# Side-chain substitutions in a minibinder for a bacterial ABM domain protein

The target, a bacterial ABM domain-containing protein: MILVTGSAIARQDSIDEVRRLSLEHVQRSRAEPGCISHAVHVDCENPLKFVFIEQWADRAALLAHFAVPASRGFARALQALVSEPTTLEVYDAARMTGL

The starting 94-residue minibinder: SNRLKFLYKIMREIADRNVSIEEAKEELEEAKEDGYTVEDFMEVMLLMIEEGVSSEAIKMLLEVILQIFEGEAYFYLQNIDDDDIELFFKYLNQ

Backbone model:
């Protein structure tokens, strides 16, 4: 299972647009083959910071997600709306069981 | 460019010899330690694709690059041209 975390720090004048685009992006992404979960959150200590948390079945599902035209369009649009470069971290992860 | 000539030679030899993923990873990790970036590797990959290097070799090299660079490779793929991502995705899913 692939765990992905990302962040986008919106400019003050871009909060509503970042929120709208982010919600559209995560809602669309949940229907993609191999998407286990895809959600966006606002940092309670920084209302400009949007945090993305994603789970993908495997590497192929994540790579297919990167190739979706609408997902690429979101990534490009987001670059114009943030005050610093977005972040992306990718982990090969397994859910601990029996706890 | 001359800076990429050595990386091209390494990657082309790996492709031509059809080595295991483990052997390719060892050789390419040395190139990463020598300061070649994920962008450098991917630029060489595009050149090798244009030269008609086999689909199997291209797929193997892409998989190794993803293992070596991890998050940096995924970030690169998120931000490249639409034509280039479609090309790499084709090889990875064959």
């Amino acid at each position: 299972m692939i765990l992905v975390t990302g962040s986008a720090i919106a400019r003050q004048d871009s909060i509503d647009e970042v929120r709208r685009l982010s919600l559209e992006h995560v809602q669309r992404s949940r229907a993609e083959p191999g998407c286990i979960s895809h959600a966006v959150h606002v940092d309670c200590e920084n209302p400009l910071k949007f945090v993305f948390i994603e789970q993908w079945a495997d590497r192929a599902a994540l790579l297919a997600h990167f190739a979706v035209p609408a997902s690429r369009g979101f990534a490009r649009a987001l670059q114009a709306l943030v005050s610093e470069p977005t972040t992306l971290e990718v982990y090969d992860a397994a859910r601990m069981t029996g706890l | 460019s001359n800076r990429l000539k050595f990386l091209y030679k390494i990657m082309r030899e790996i492709a031509d010899r059809n080595v295991s993923i483990e052997e390719a990873k060892e050789e390419l990790e040395e190139a990463k330690e020598d300061g070649y970036t994920v962008e450098d590797f991917m630029e060489v990959m595009l050149l090798m694709i244009e030269e008609g290097v086999s689909s199997e070799a291209i797929k193997m090299l892409l998989e190794v690059i993803l293992q070596i660079f991890e998050g940096e490779a995924y970030f690169y793929l998120q931000n490249i041209d639409d034509d280039d991502i479609e090309l790499f995705f084709k090889y990875l899913n064959q």

The site spans a helical face of the target, from Arg59 to Gln79, and a strand carrying Leu88, Glu89 and Val90. The starting binder sets Tyr74, Ile85, Phe89 and Leu92 against largely hydrophobic surface, while its Asp82 forms salt bridges with target Arg72 and Arg76.

All structures and binding outcomes here are computed from models of the complex, not measured. Each design modifies the running best and is compared with it.

## Gln67Asp

What does an acid do in binder helix 4?

Prediction: The effect is neutral. Neither side chain holds a steady contact with the target, and the starting design remains the running best.

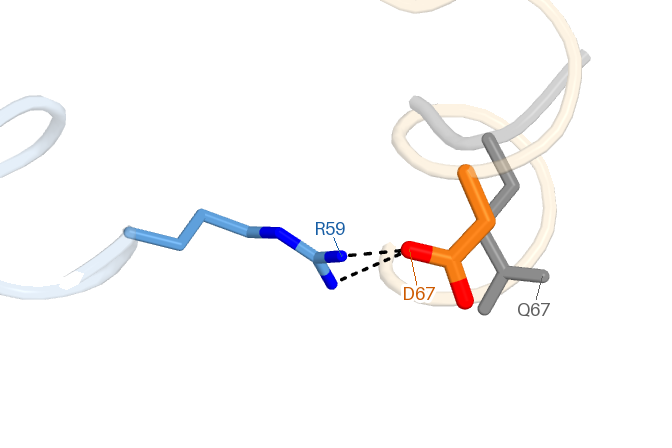
Gln67Asp and target Arg59, with the old side chain gray, the new one orange and target residues blue. Throughout, dashed lines are the polar contacts of just the one model drawn; the discussion ignores those that don't recur across predictions.

## Gly71Ser

How does a small hydroxyl fare in binder helix 5?

Prediction: The effect is large and positive. Glycine has no steady contact, whereas serine packs against target Glu89 and hydrogen-bonds to it and to the Val90 backbone. A short polar group seems well suited to this exposed strand. This design becomes the running best.

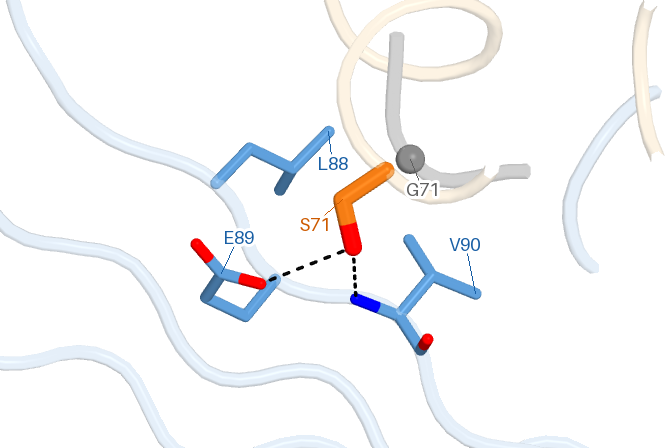
Gly71Ser with target Leu88, Glu89 and Val90.

## Glu70Gly/Ile85Tyr

What comes of a loop glycine and an aromatic ring in helix 6?

Prediction: The pair has a strongly positive effect. Binder position 70 makes no steady contact either way. Tyr85 keeps isoleucine's packing on target Ala67 and Arg72, reaches Phe66 and hydrogen-bonds to the Leu63 backbone. Binder Gln78 and Asp82 also gain contacts with Arg72.

Tyrosine offers a plausible explanation, but its contribution cannot be separated from glycine's. Both join Ser71 in the running best.

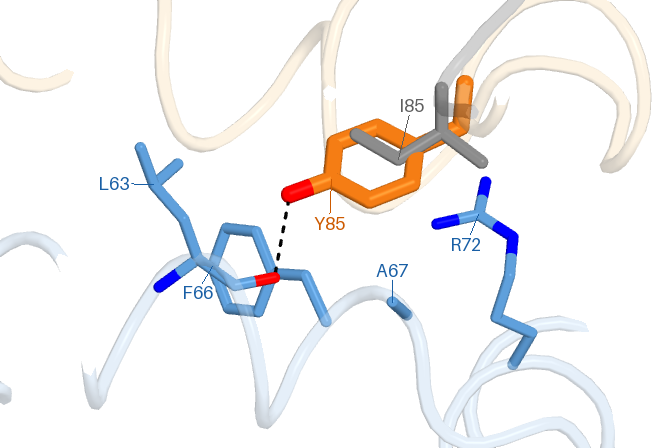
Ile85Tyr with target Leu63, Phe66, Ala67 and Arg72.

## Glu63Tyr/Asp81Glu

What if a helix 4 acid turns aromatic and a loop acid lengthens?

Prediction: A large negative effect follows. Binder Glu63's salt bridge to target Arg59 gives way to tyrosine packing on Ile2, Arg59 and Asp92, with a hydrogen bond to Asp92. Binder position 81 loses its faint contact with Arg72. The binder also shifts, breaking Ser71's contacts with the strand, which may outweigh the new packing.

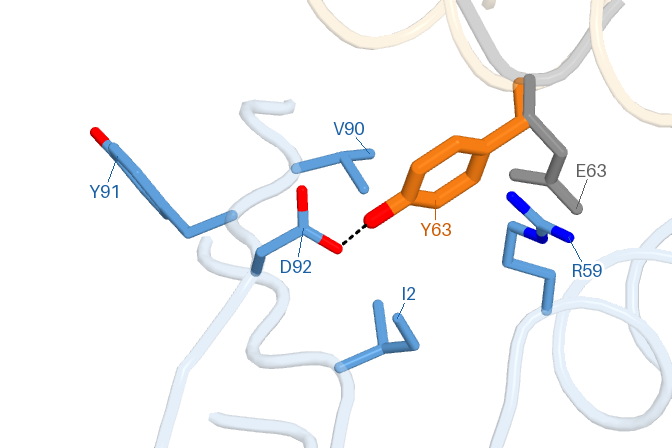
Glu63Tyr with target Ile2, Arg59, Val90, Tyr91 and Asp92, the old binder overlaid on the new pose.

## Glu63Gln/Leu66Gln

How do two amides in helix 4 suit target Arg59?

Prediction: Their effect is negative. Binder Gln63 loses the salt bridge, and Gln66 trades leucine's packing on Arg59 for a hydrogen bond. Binder Tyr74 bonds to that arginine too, but neutral partners apparently do not replace charge pairing and packing.

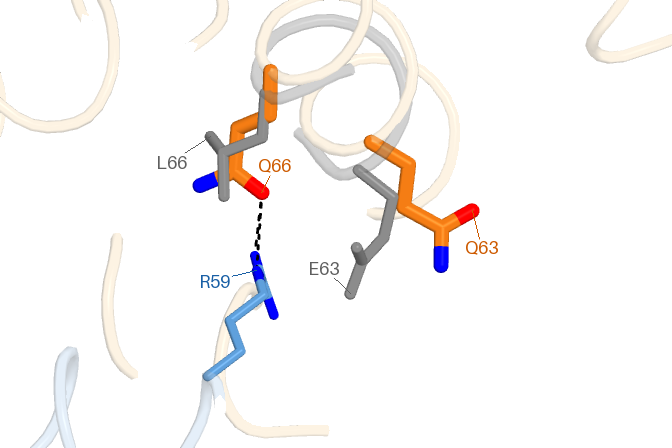
Leu66Gln and Glu63Gln with target Arg59.

## Glu63Asp

Does the length of this binder acid matter?

Prediction: The effect is negligible. Aspartate still forms the salt bridge to target Arg59, suggesting that charge matters more than reach. The running best keeps glutamate.

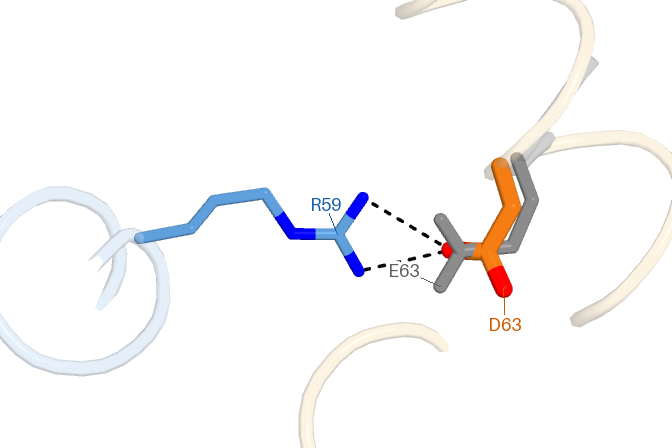
Glu63Asp with target Arg59.

## Asp16Glu/Gln78Leu

What about a longer acid in helix 1 and a leucine in helix 5?

Prediction: Together they are neutral. Binder position 16 has no steady target contact. Leu78 retains glutamine's packing on target Phe66 and its backbone hydrogen bond to Arg72, and adds packing on Ala75 without evident benefit. Neither substitution is kept.

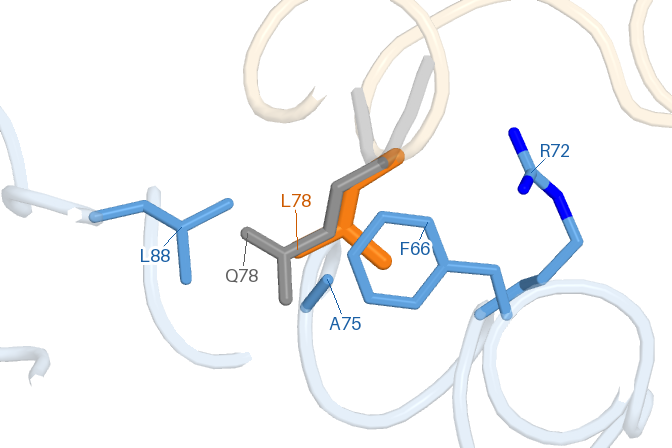
Gln78Leu with target Phe66, Arg72, Ala75 and Leu88.

## Ile10Pro/Glu63Asp

What happens when a helix 1 proline accompanies the shorter acid?

Prediction: The effect is again neutral, so the running best stands. Binder Asp63 preserves the bridge to target Arg59, and position 10 makes no steady contact. Proline often disrupts helices, so this result says little about the binder's stability.

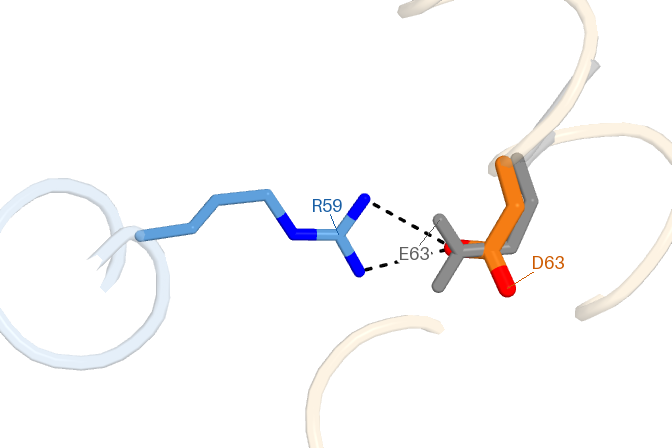
Glu63Asp with target Arg59.

## Phe75Glu/Tyr85Met

How does the binder fare with an acid and a methionine replacing two rings?

Prediction: This combination has a negative effect. Glu75 still packs on target Leu88, but puts a charge against a hydrophobic side chain. Met85 retains tyrosine's packing without its hydrogen bond to the Leu63 backbone. Binder Gln78's bond to Arg72 and Asp82's packing there also disappear. Either substitution could be responsible.

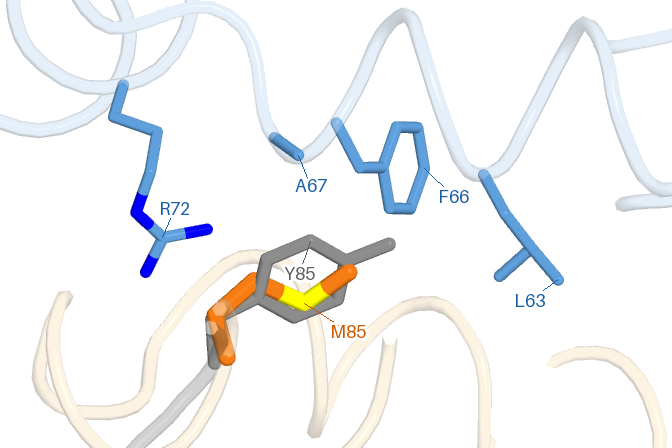
Tyr85Met with target Leu63, Phe66, Ala67 and Arg72.

## Glu22Ala/Gln78Leu

What does Leu78 do alongside an alanine in helix 2?

Prediction: The effect is neutral, and neither is carried forward. Binder position 22 has no steady target contact before or after, while Leu78 again adds packing on target Ala75.

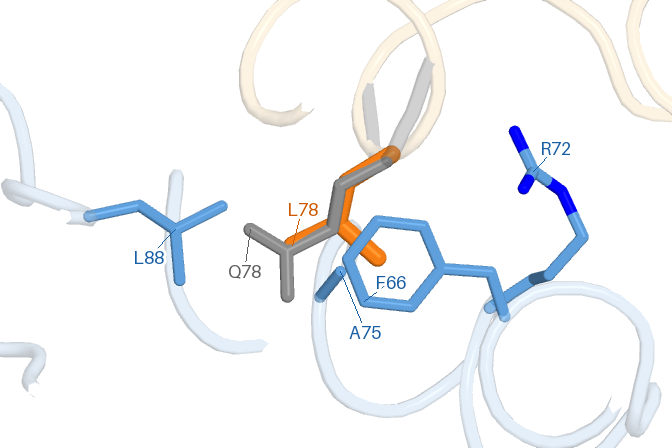
Gln78Leu with target Phe66, Arg72, Ala75 and Leu88.

## Tyr74Phe/Phe89Ala

What follows from removing a hydroxyl in helix 5 and a ring in helix 6?

Prediction: The net effect is negative. Binder Phe74 keeps tyrosine's packing on target Arg59, Leu62, Phe66 and Val90, and adds Leu63. Ala89, however, loses the ring's contacts with Leu63, Ala64 and Ala67, and binder Asp82 stops packing on Arg72. The uncovered hydrophobic patch is the likelier cause, though neither substitution is tested alone.

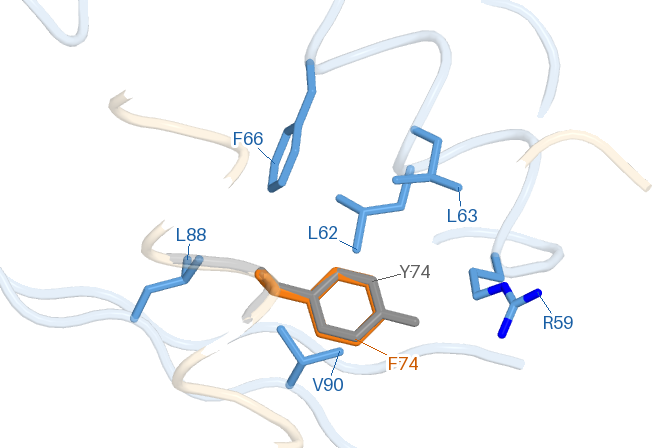
Tyr74Phe with target Arg59, Leu62, Leu63, Phe66, Leu88 and Val90.

## Phe75Met/Leu77Glu

How does helix 5 respond to a methionine and an acid?

Prediction: The effect is strongly negative. Binder Met75 extends its packing from target Leu88 to Thr86 and Thr87. Glu77 keeps its backbone bond to Arg72 but now lies against Phe66, where burying a charge may be costly. Binder Tyr74 swaps packing on Arg59 for a hydrogen bond, and Gln78 and Asp82 lose contacts with Arg72.

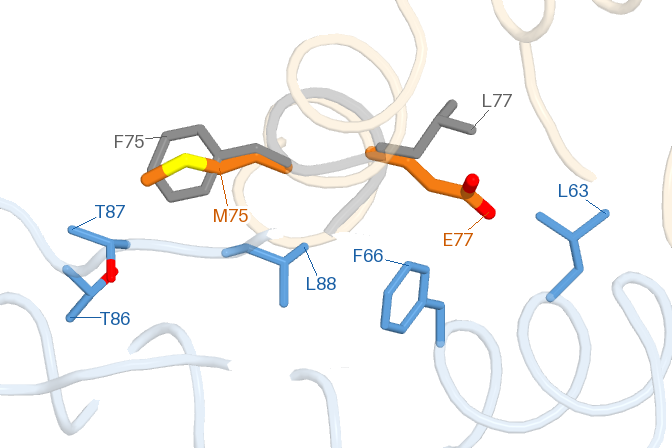
Phe75Met and Leu77Glu with target Leu63, Phe66, Thr86, Thr87 and Leu88.

## Leu92Ser

What does a small polar residue do near the binder's C-terminus?

Prediction: On its own, it has a negative effect. Leucine packs on target Leu63, whereas serine makes no steady contact. Even this terminal stretch appears to contribute useful hydrophobic cover.

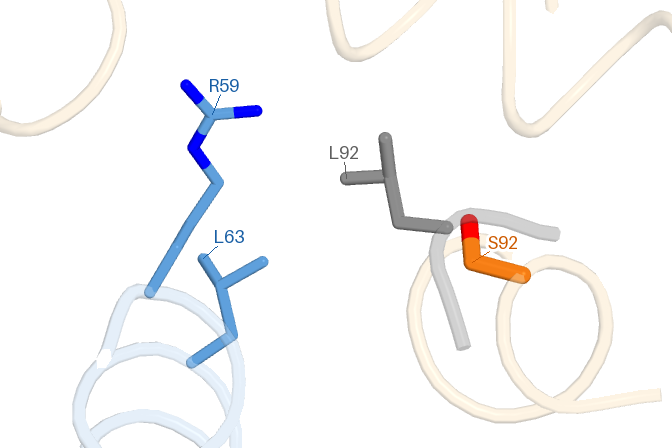
Leu92Ser with target Arg59 and Leu63.

## Gln78Leu

What does this substitution do by itself?

Prediction: Its effect is neutral, as in both pairings. Binder Leu78 adds target Ala75 to its Phe66 packing, and the bond to Arg72 survives, as expected of one made through the backbone. Gln78 stays in the running best.

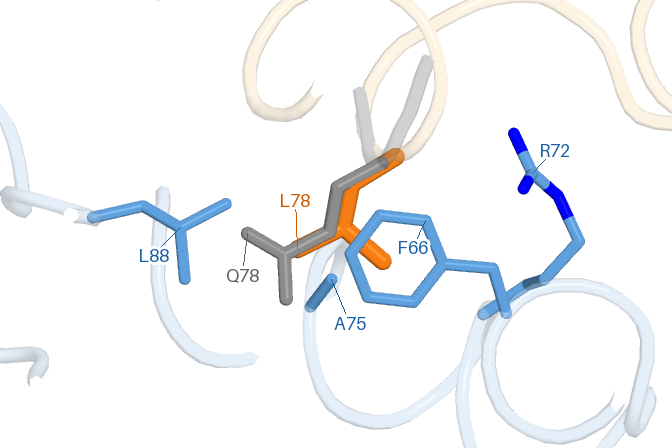
Gln78Leu with target Phe66, Arg72, Ala75 and Leu88.

## Ser71Met

How does a longer, nonpolar side chain suit the target strand?

Prediction: The effect is negative and large. Binder Met71 still packs on target Glu89, but the hydrogen bonds to Glu89 and the Val90 backbone vanish, as does binder Asp82's packing on Arg72. With glycine also faring much worse than serine, the hydroxyl looks like the key feature.

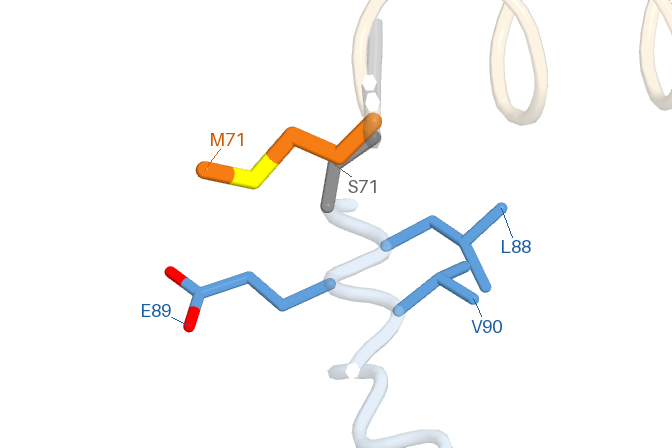
Ser71Met with target Leu88, Glu89 and Val90.

## Leu66Gln/Tyr85Gln

What do glutamines do in helices 4 and 6?

Prediction: They have a large negative effect. Binder Gln66 again exchanges packing on target Arg59 for a hydrogen bond. Gln85 touches Ala67 and bonds to Arg72, but loses tyrosine's packing on Phe66 and Arg72 and its bond to the Leu63 backbone. Hydrogen bonds from binder Leu77 to Arg72 and binder Asn79 to target Gln79 also go, suggesting wider loosening.

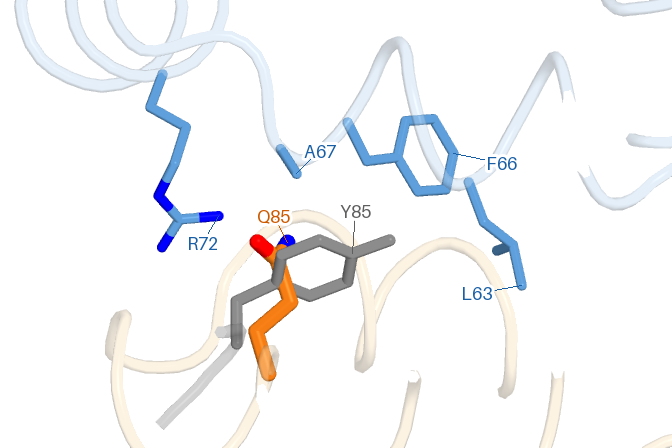
Tyr85Gln with target Leu63, Phe66, Ala67 and Arg72.

## The overall best design

Glu70Gly/Gly71Ser/Ile85Tyr is predicted to bind far better than the start, with a confidently modelled interface.

Its sequence: SNRLKFLYKIMREIADRNVSIEEAKEELEEAKEDGYTVEDFMEVMLLMIEEGVSSEAIKMLLEVILQIFGSEAYFYLQNIDDDDYELFFKYLNQ

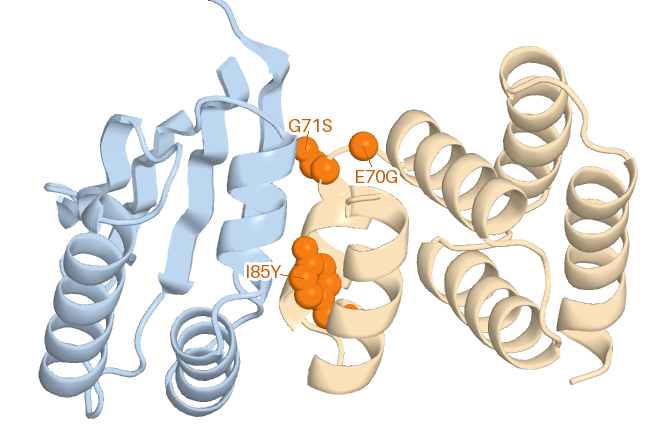
The final complex, with the target pale blue, the binder pale orange and side chains that differ from the start as orange spheres.

## What this target wants

The predictions most clearly favor a small hydrogen-bonding side chain at binder position 71, facing target Glu89 and the Val90 backbone. They also favor designs with Tyr85, which packs on the target helix and bonds to its backbone, although it was only introduced together with Gly70.

Binder Tyr74, Phe75, Phe89 and Leu92 supply hydrophobic cover for target Leu62, Leu63, Phe66, Leu88 and Val90. Acids pair with the surrounding arginines: glutamate or aspartate at binder position 63 with Arg59, and Asp82 with Arg72 and Arg76. Binder position 78 accepts glutamine or leucine.

The predictions argue against losing the hydroxyl at binder position 71 or shrinking Leu92. More tentatively, since the evidence comes from paired substitutions, they disfavor removing the charge at 63, making 66 polar, putting acids at 75 or 77, and losing the rings at 85 or 89.